Residue replacements in an antibody Fv modelled against a Parvarchaeum protein

The target was the ArnR1-like winged helix-turn-helix domain-containing protein from Parvarchaeum, possibly just one domain of it.

Target sequence: MGFADSKKSINKLFLRDKPFLLLRTINESTQPVYATLLSKKIDCSYAYIVKLIKIMNKMDLIDFEVRDRKKIINLTQKGKKIFKILYELEH

Starting Fv, numbered sequentially along each chain: VH: EVQLVESGGGLVQPGGSLRLSCAASGFTLSDYTMHWVRQAPGKGLEWVASIDLHKGRTYYADSVKGRFTISADTSKNTAYLQMNSLRAEDTAVYYCARSTPGWILDLSEERFYWGQGTLVTVSS VL: DIQMTQSPSSLSASVGDRVTITCRASQSIRNNLAWYQQKPGKAPKLLIYSANILQSGVPSRFSGSRSGTDFTLTISSLQPEDFATYYCQQYGSSGGYWTFGQGTKVEIK

Structure prediction before any mutation:
Amino acid sequence: MGFADSKKSINKLFLRDKPFLLLRTINESTQPVYATLLSKKIDCSYAYIVKLIKIMNKMDLIDFEVRDRKKIINLTQKGKKIFKILYELEH
Amino acid sequence: EVQLVESGGGLVQPGGSLRLSCAASGFTLSDYTMHWVRQAPGKGLEWVASIDLHKGRTYYADSVKGRFTISADTSKNTAYLQMNSLRAEDTAVYYCARSTPGWILDLSEERFYWGQGTLVTVSS
Amino acid sequence: DIQMTQSPSSLSASVGDRVTITCRASQSIRNNLAWYQQKPGKAPKLLIYSANILQSGVPSRFSGSRSGTDFTLTISSLQPEDFATYYCQQYGSSGGYWTFGQGTKVEIK
């Protein structure tokens, strides 16, 4: 068994603007957040949203629940902490 | 079609070792979380271990920590449970299961798949 | 650790009866609860996931509900093939582990 896991650096992910906007959209939403909403709100393709979601889930920044047969995207506690740090750097 | 086939069960003496295999087909193992769940004769279901290949993490029930190791070989699309220092209370049918990760947004995928189980008997 | 308390441990009912089985989680698991049916010698069969979503191919007489940390499986009109043991399962732990209820054996009179 010679396979090693690799993890994306949070630093490298957040050099780009769209990942920060994704966290902000989830954190600030007063309604359940779906992938289609994220695609529309941060103005990127659905395919790119799915890619970000996979990466952010691997980093434990988001998790999911199913309600009314729809998959809702939430920030984890780690995701909230990282968002606050990133927000402070911008402001 | 998704299939999980367990193998490697059998009779083993207390203190012995055994390795279970879960051969997966119909999906790529590396994107999923794999689980071992056991059921002692006449008893309920007990979660044993999980490996989240997407996050690269393993989890164990307290009853097996230090004795059992869950692993996977993505080139063989197979998960394993190495069982050491076996005790009589480890006697059970061992099921392999797959859970669909949250980032797969398509709800038509089944949330959980189960194999048919393999019997491990720990007896003198 | 999240404990799942399932009740009753067994019950007997007649064909046509409404049957209710409950599970209580010791802390919030959101909707991350599944119900299984198991017949002797067989692997568990998933009935319901996410507390109330019926698995494809499962008869509509099965339903699930949630109130806080209390979860209920209901069989609206018991059929002879519903003789089995039923388990709840949480999968909402942030630590990645599962917990099963103790099981409920349903016997048909």
């Amino acid at each position: 068994m010679g396979f090693a896991d690799s993890k994306k650096s949070i630093n490298k992910l957040f050099l780009r603007d769209k990942p920060f906007l994704l966290l902000r959209t989830i954190n600030e939403s007063t309604q359940p957040v779906y992938a289609t909403l994220l695609s529309k709100k941060i103005d990127c393709s659905y395919a790119y949203i799915v890619k970000l979601i996979k990466i952010m889930n691997k980093m434990d920044l988001i998790d999911f629940e199913v309600r009314d047969r729809k998959k809702i995207i939430n920030l984890t506690q780690k995701g909230k902490k990282i968002f606050k740090i990133l927000y402070e750097l911008e402001h | 079609e998704v299939q999980l086939v367990e193998s490697g069960g059998g009779l083993v003496q207390p203190g012995g070792s055994l390795r279970l295999s879960c051969a997966a087909s119909g999906f790529t193992l590396s994107d999923y979380t794999m689980h071992w769940v056991r059921q002692a004769p006449g008893k309920g279901l007990e979660w044993v271990a999980s490996i989240d290949l997407h996050k690269g993490r393993t989890y164990y029930a307290d009853s097996v920590k230090g004795r059992f190791t869950i692993s996977a070989d993505t080139s063989k699309n197979t998960a394993y449970l190495q069982m050491n220092s076996l005790r009589a209370e480890d006697t059970a049918v061992y099921y392999c299961a797959r859970s669909t990760p949250g980032w797969i947004l398509d709800l038509s995928e089944e949330r959980f798949y189960w194999g048919q189980g393999t019997l491990v008997t720990v007896s003198s | 650790d999240i404990q799942m308390t399932q009740s009753p441990s067994s019950l007997s009912a007649s064909v046509g009866d409404r049957v209710t089985i409950t599970c209580r989680a010791s802390q919030s698991i959101r909707n991350n609860l599944a119900w299984y049916q198991q017949k002797p010698g067989k692997a568990p069969k998933l009935l319901i996931y996410s507390a109330n979503i019926l698995q494809s191919g499962v008869p509509s007489r099965f339903s699930g509900s949630r109130s806080g940390t209390d979860f209920t499986l209901t069989i609206s009109s018991l059929q002879p093939e519903d003789f089995a043991t039923y388990y709840c399962q949480q999968y909402g732990s942030s630590g990645g582990y599962w917990t099963f209820g103790q099981g409920t054996k349903v016997e048909i009179k």

All structures and binding outcomes here were computed from a model of the interface, and none was measured.

The first step was VH L105W in CDR-H3, and predicted affinity was lower. VH Leu105 had rested against target Lys71. Tryptophan kept that contact and reached target Ala35, Phe64 and Ile73, but VH Leu107 lost touch with target Val66. The larger ring may have made room for itself at the expense of the rest of the loop, and the starting design stayed in place.

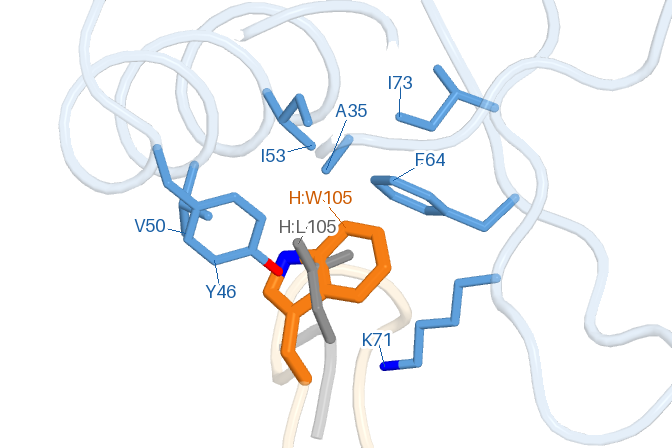
VH L105W near target Ala35, Phe64, Lys71 and Ile73, with the old side chain in gray, the new one in orange and target residues in blue. The close-ups each come from a single predicted structure, whose polar contacts are dashed; the text goes by what most predictions agree on, which may be fewer bonds.

Next came VL S50D with VL I53L, both in CDR-L2, and predicted binding was essentially unchanged. Aspartate lay against target Val66, a strand residue, as serine had. Leucine only grazed target Val66 and Arg69, where isoleucine had made firmer contact. This edge of the interface seemed tolerant of looser packing, and neither replacement was kept.

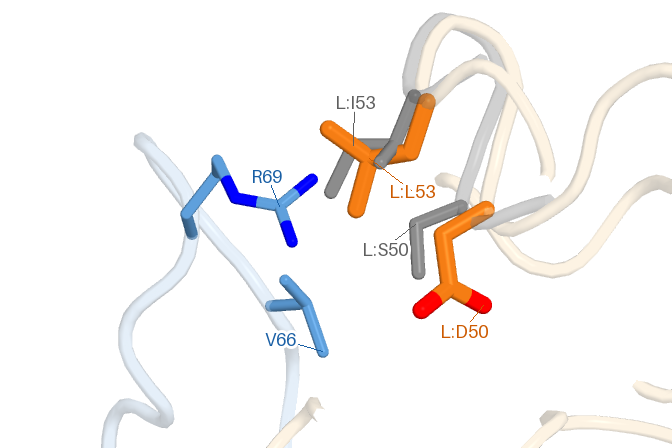
VL S50D and I53L with target Val66 and Arg69.

VH G102F, in CDR-H3, was predicted to destabilize the complex. Phenylalanine preserved the glycine's backbone hydrogen bond to target Lys71 and added contact with target Phe64. However, VH Leu107 and VL Ile53 both came away from target Val66. A bulky ring here probably shifted the Fv enough to cost more than it gained, and it was dropped.

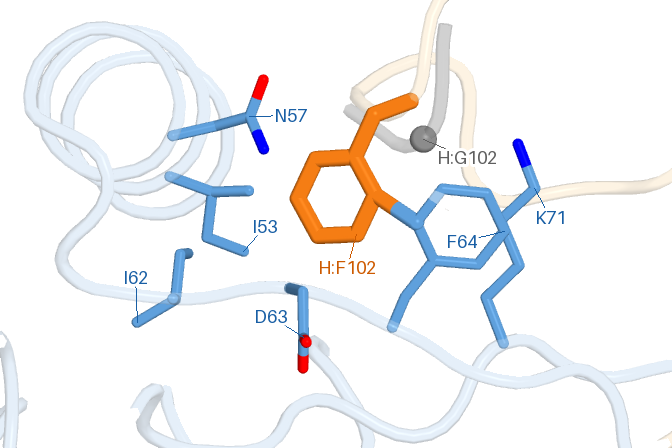
VH G102F among target Ile53, Asn57, Phe64 and Lys71.

With VH L107M and VL N52S together, predicted affinity was higher. In CDR-H3, VH Leu107 had touched target Val66, Arg69 and Lys70, whereas methionine touched Val66, Arg69 and Lys71. Its flexible, unbranched chain may fit better along the aliphatic stems of those basic residues. VL position 52 had no lasting target contact before or after, so methionine was the likelier contributor, though it was not tested alone. The pair became the best design so far.

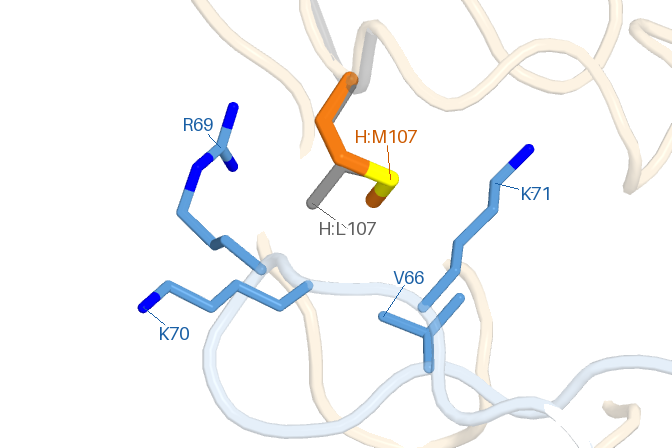
VH L107M beside target Val66, Arg69, Lys70 and Lys71.

The CDR-L2 replacements VL S50Y and VL L54A scored about level with that design. Tyrosine took over the serine's contact with target Val66, alanine gave up the leucine's faint contact with target Arg69, and VH Leu105 gained contact with target Phe64. The extra aromatic surface brought no evident net benefit, and the pair was set aside.

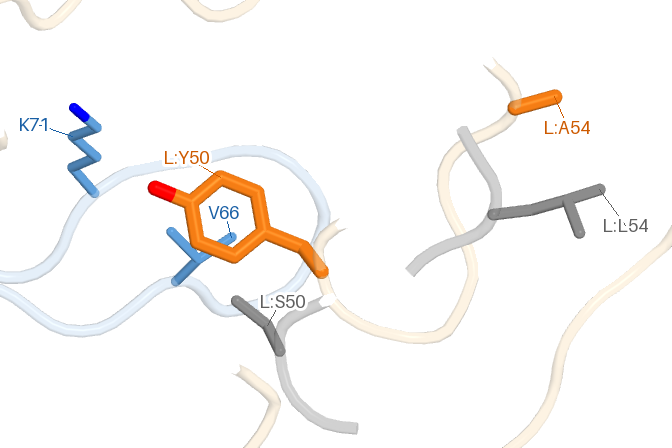
VL S50Y and L54A, shown with target Val66 and Lys71.

VH L105N was expected to reduce affinity sharply. Leucine had leaned on target Lys71, but with asparagine the model could not place the Fv reliably, so there were no new contacts to read. The two side chains are similar in size, which suggests that this spot needed the leucine's hydrophobic character. Leucine was retained.

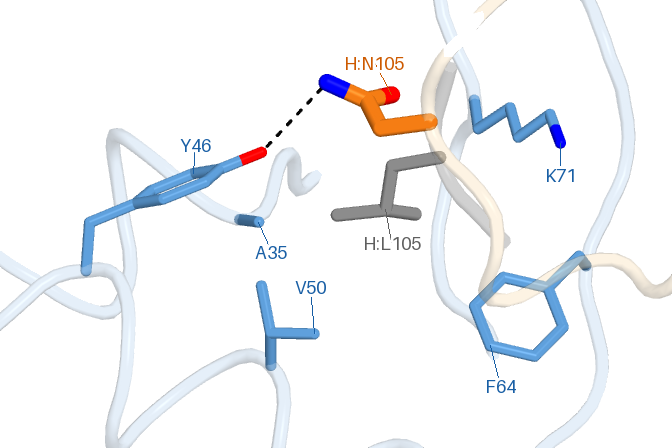
VH L105N with target Ala35, Tyr46, Val50, Phe64 and Lys71.

Combining VH D31W with VL S50R left predicted binding greatly reduced. VH Asp31, in CDR-H1, had formed a salt bridge with target Lys54 on a helix, and VL Ser50 had touched target Val66. The variant gave no trustworthy binding geometry and was discarded. Losing the salt bridge or adding positive charge toward a lysine-rich surface could each have been responsible.

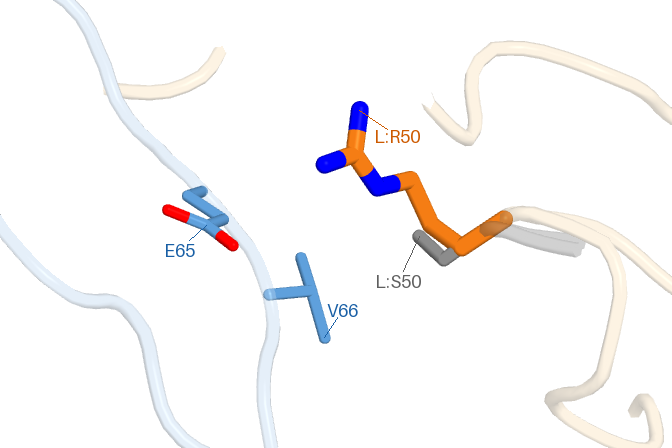
VL S50R near target Glu65 and Val66.

VH W103Y, in CDR-H3, made little difference to predicted affinity. Tryptophan had lain against target Ile53, Lys54 and Asn57 on the helix and Phe64 on the strand. Tyrosine held all of these except Ile53, so a smaller aromatic ring appeared able to do much the same job. With nothing gained, tryptophan stayed.

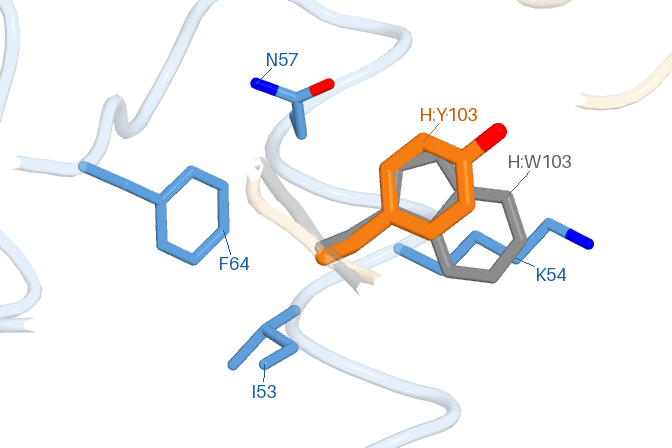
VH W103Y with target Ile53, Lys54, Asn57 and Phe64.

The CDR-H3 pair VH P101L and VH I104S was far inferior by the score and was not kept. Both positions still made backbone hydrogen bonds to target Lys71. VH Glu110 even gained a salt bridge to that lysine, while VL Arg30 gained contact with target Glu65 and VL Asn31 a hydrogen bond to the backbone of target Val66. These contacts did not explain the drop. One possibility is that proline had helped to hold the loop in shape.

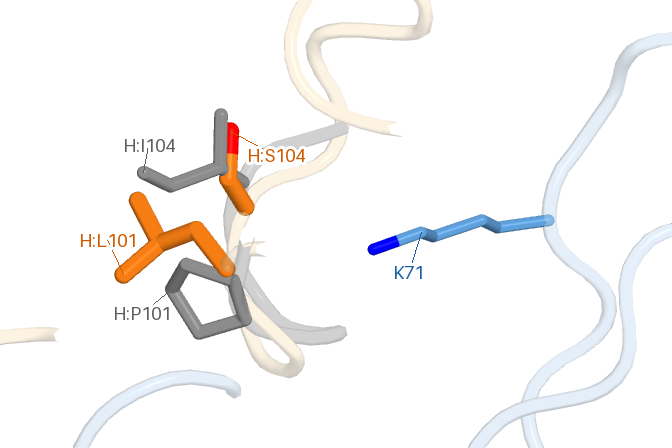
VH P101L and I104S around target Lys71.

When VH H54F was paired with VH I104Y, predicted binding stayed about the same. In CDR-H2, histidine had touched target Lys54 and Lys58 and hydrogen-bonded to the Lys54 backbone. Phenylalanine kept the packing without the hydrogen bond, and neighboring VH Lys55 gained a bond to the backbone of target Asn57. VH Tyr104 maintained the isoleucine's backbone bond to target Lys71. The best design so far did not change.

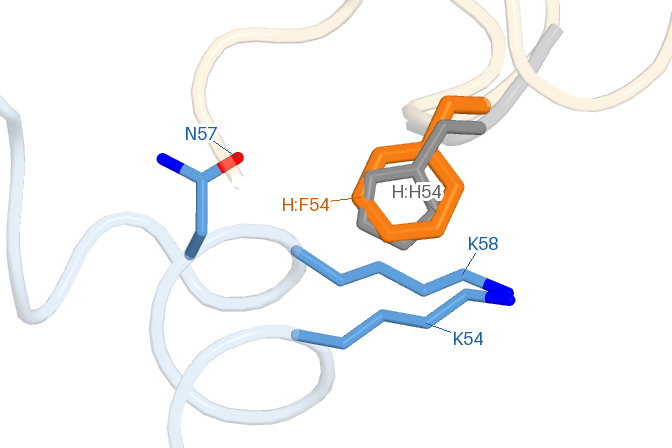
VH H54F beside target Lys54, Asn57 and Lys58.

VH H54R with VL I53Y was predicted to destabilize the complex strongly. Arginine still touched target Lys54 and Lys58 but lacked the histidine's hydrogen bond, and VH Lys55 lost its packing against target Asn57. The VL tyrosine kept target Val66, traded Arg69 for Arg67 and hydrogen-bonded to the Asp68 backbone. A positive charge between lysines was a plausible cause, although the tyrosine could have contributed. Both were dropped.

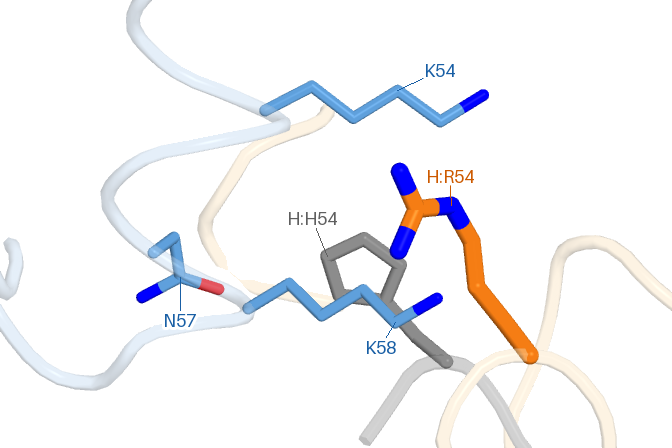
VH H54R with target Lys54, Asn57 and Lys58.

Predicted affinity was much lower with VH D31I and VH L105E. These removed the aspartate's salt bridge to target Lys54 and the leucine's nonpolar contact with target Lys71, and no dependable complex emerged. Given the earlier asparagine result, a polar group at VH position 105 might have been enough to cause this, even an acid near a lysine. Neither replacement went forward.

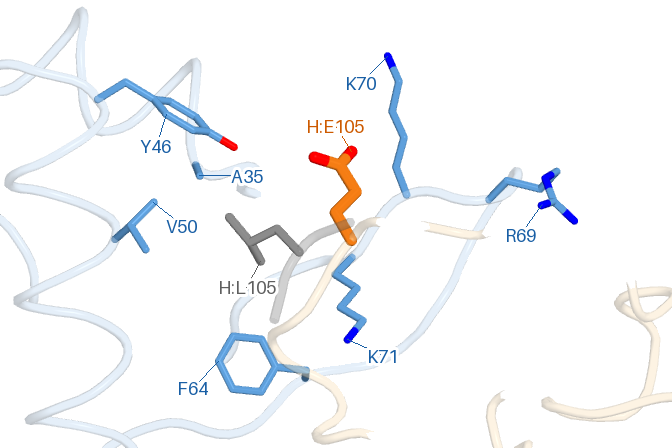
VH L105E laid onto the earlier design's pose, near target Tyr46, Val50, Phe64 and Lys71.

VH H54G together with VL L54P left predicted binding roughly unchanged. Glycine lost the histidine's interactions with target Lys54 and only brushed Lys58, and VH Lys55 no longer lay against target Asn57. In VL, proline made a backbone hydrogen bond to target Arg69, which leucine had hardly reached. Either the histidine contributed little or the new bond compensated for it. The pair was not adopted.

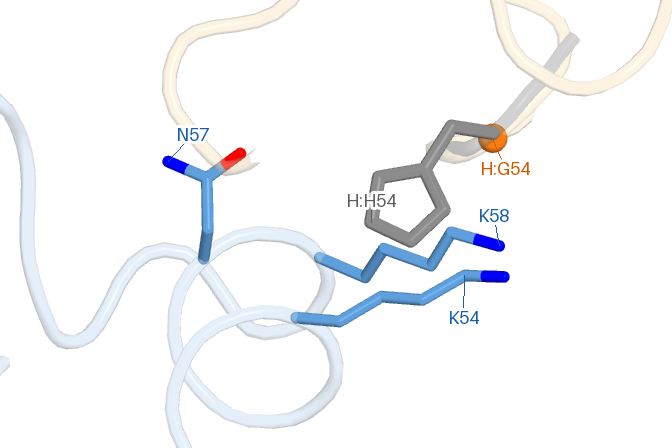
VH H54G near target Lys54, Asn57 and Lys58.

A step combining VH K55Y and VH L105I was expected to reduce affinity severely. VH Lys55 had run alongside target Asn57, Lys58 and Asp60, forming a salt bridge with that loop aspartate, and VH Leu105 had touched target Lys71. The variant's placement was too uncertain to interpret. Tyrosine could not supply the charge pair, and the β-branched isoleucine may have fitted poorly, but their effects could not be separated. Both were discarded.

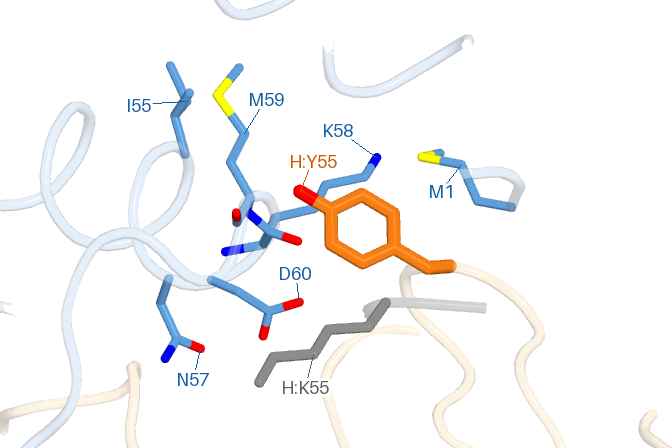
VH K55Y laid onto the earlier design's pose, near target Asn57, Lys58 and Asp60.

With VH H54E and VH W103E, predicted binding was again greatly reduced, and neither was kept. The model found no convincing arrangement once the histidine's contacts with target Lys54 and Lys58 and the tryptophan's with target Ile53, Lys54, Asn57 and Phe64 were taken away. Acids might look attractive beside these lysines, but their charge apparently could not make up for the lost ring surfaces.

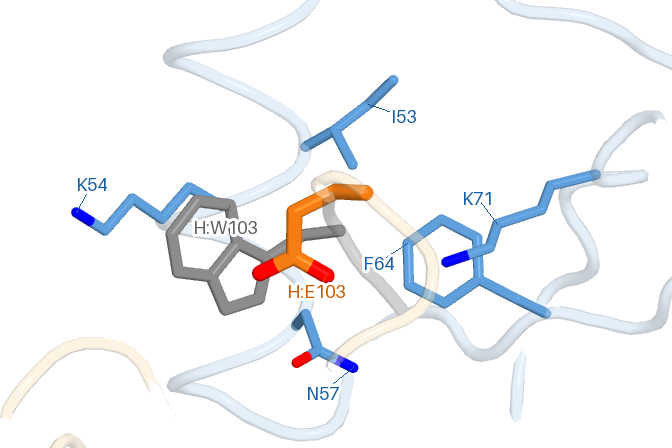
VH W103E laid onto the earlier design's pose, with target Ile53, Lys54, Asn57 and Phe64.

VH H54F on its own was predicted to stabilize the complex, and it joined the best design so far. Phenylalanine again gave up the histidine's backbone hydrogen bond to target Lys54 while staying against Lys54 and Lys58. A more hydrophobic ring probably suited the methylene stems of those lysines. Since the same replacement had been neutral alongside VH I104Y, that tyrosine had apparently cancelled the gain.

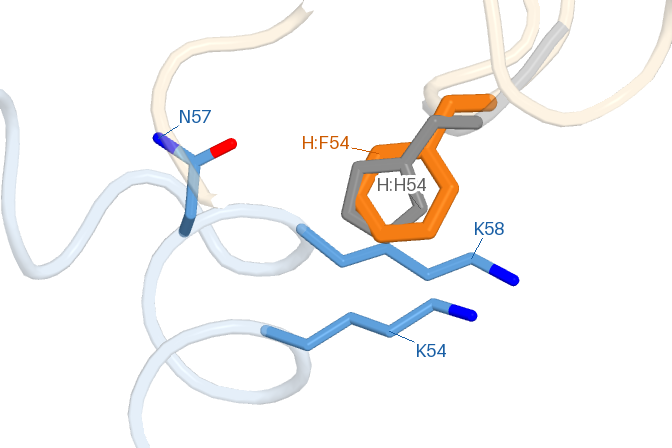
VH H54F against target Lys54, Asn57 and Lys58.

Adding VH L29F and VH G102S improved predicted binding, and both were carried forward. Serine kept the glycine's backbone hydrogen bond to target Lys71 and reached target Phe64, although VH Pro101 lost its own backbone bond to Lys71. A small side chain may have filled this space without the disturbance seen with phenylalanine. VH position 29 made no persistent target contact in either form, but it could have helped by supporting CDR-H1, so the credit belonged to the pair.

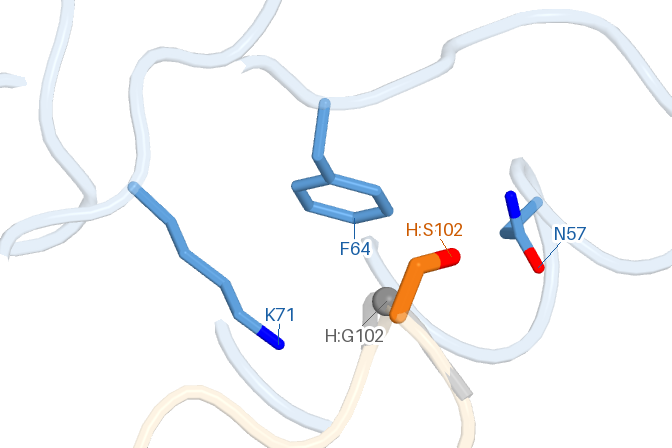
VH G102S with target Asn57, Phe64 and Lys71.

VH I104N with VL Y97R produced no real change in predicted affinity. Asparagine made the same backbone hydrogen bond to target Lys71 as isoleucine, consistent with a position that engaged the target through its main chain. Neither tyrosine nor arginine at VL position 97, in CDR-L3, had a sustained target contact. The pair was left out.

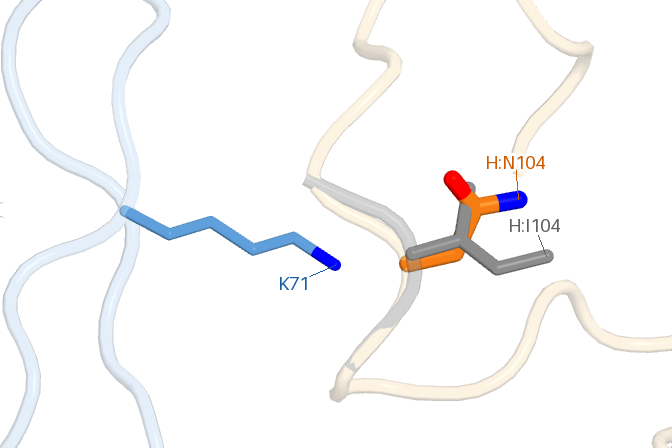
VH I104N beside target Lys71.

The best design overall carried VH L29F, H54F, G102S and L107M, plus VL N52S. It was far superior to the starting Fv by the score, and its interface was predicted with confidence.

Final sequence: VH: EVQLVESGGGLVQPGGSLRLSCAASGFTFSDYTMHWVRQAPGKGLEWVASIDLFKGRTYYADSVKGRFTISADTSKNTAYLQMNSLRAEDTAVYYCARSTPSWILDMSEERFYWGQGTLVTVSS VL: DIQMTQSPSSLSASVGDRVTITCRASQSIRNNLAWYQQKPGKAPKLLIYSASILQSGVPSRFSGSRSGTDFTLTISSLQPEDFATYYCQQYGSSGGYWTFGQGTKVEIK

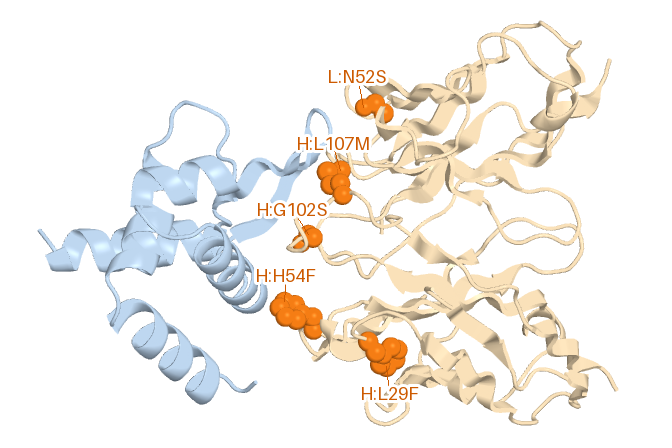
The whole final complex, with the target in pale blue, the binder in pale orange and side chains that differ from the start as orange spheres.

For this target, the predictions favored a CDR-H3 that hydrogen-bonded to target Lys71 through the backbone at VH positions 102 and 104 and covered target Phe64 with well-fitted side chains. That meant a small residue such as serine at VH 102, tryptophan or tyrosine at VH 103, and leucine at VH 105. Methionine at VH 107, along target Val66, Arg69 and Lys71, was part of a favored pair. The clearest single gain was phenylalanine at VH 54, against target Lys54 and Lys58.

The favored design also retained the surrounding salt bridges: VH Asp31 with target Lys54, VH Lys55 and Arg57 with target Asp60, and VL Arg30 with target Asp63. Every variant lacking VH Asp31 or Lys55 fared much worse, though always with another replacement present. CDR-L2, near target Val66 and Arg69, tolerated several changes without clear benefit.

The predictions argued most directly against a bulky ring at VH 102 or 105 and a polar residue at VH 105. On the weaker evidence of paired replacements, they also disfavored charge at VH 54 or 103, arginine at VL 50 and loss of VH Pro101. Overall, they favored nonpolar side chains of the appropriate size against the target's lysine stems and Phe64, with the existing charge pairs left intact.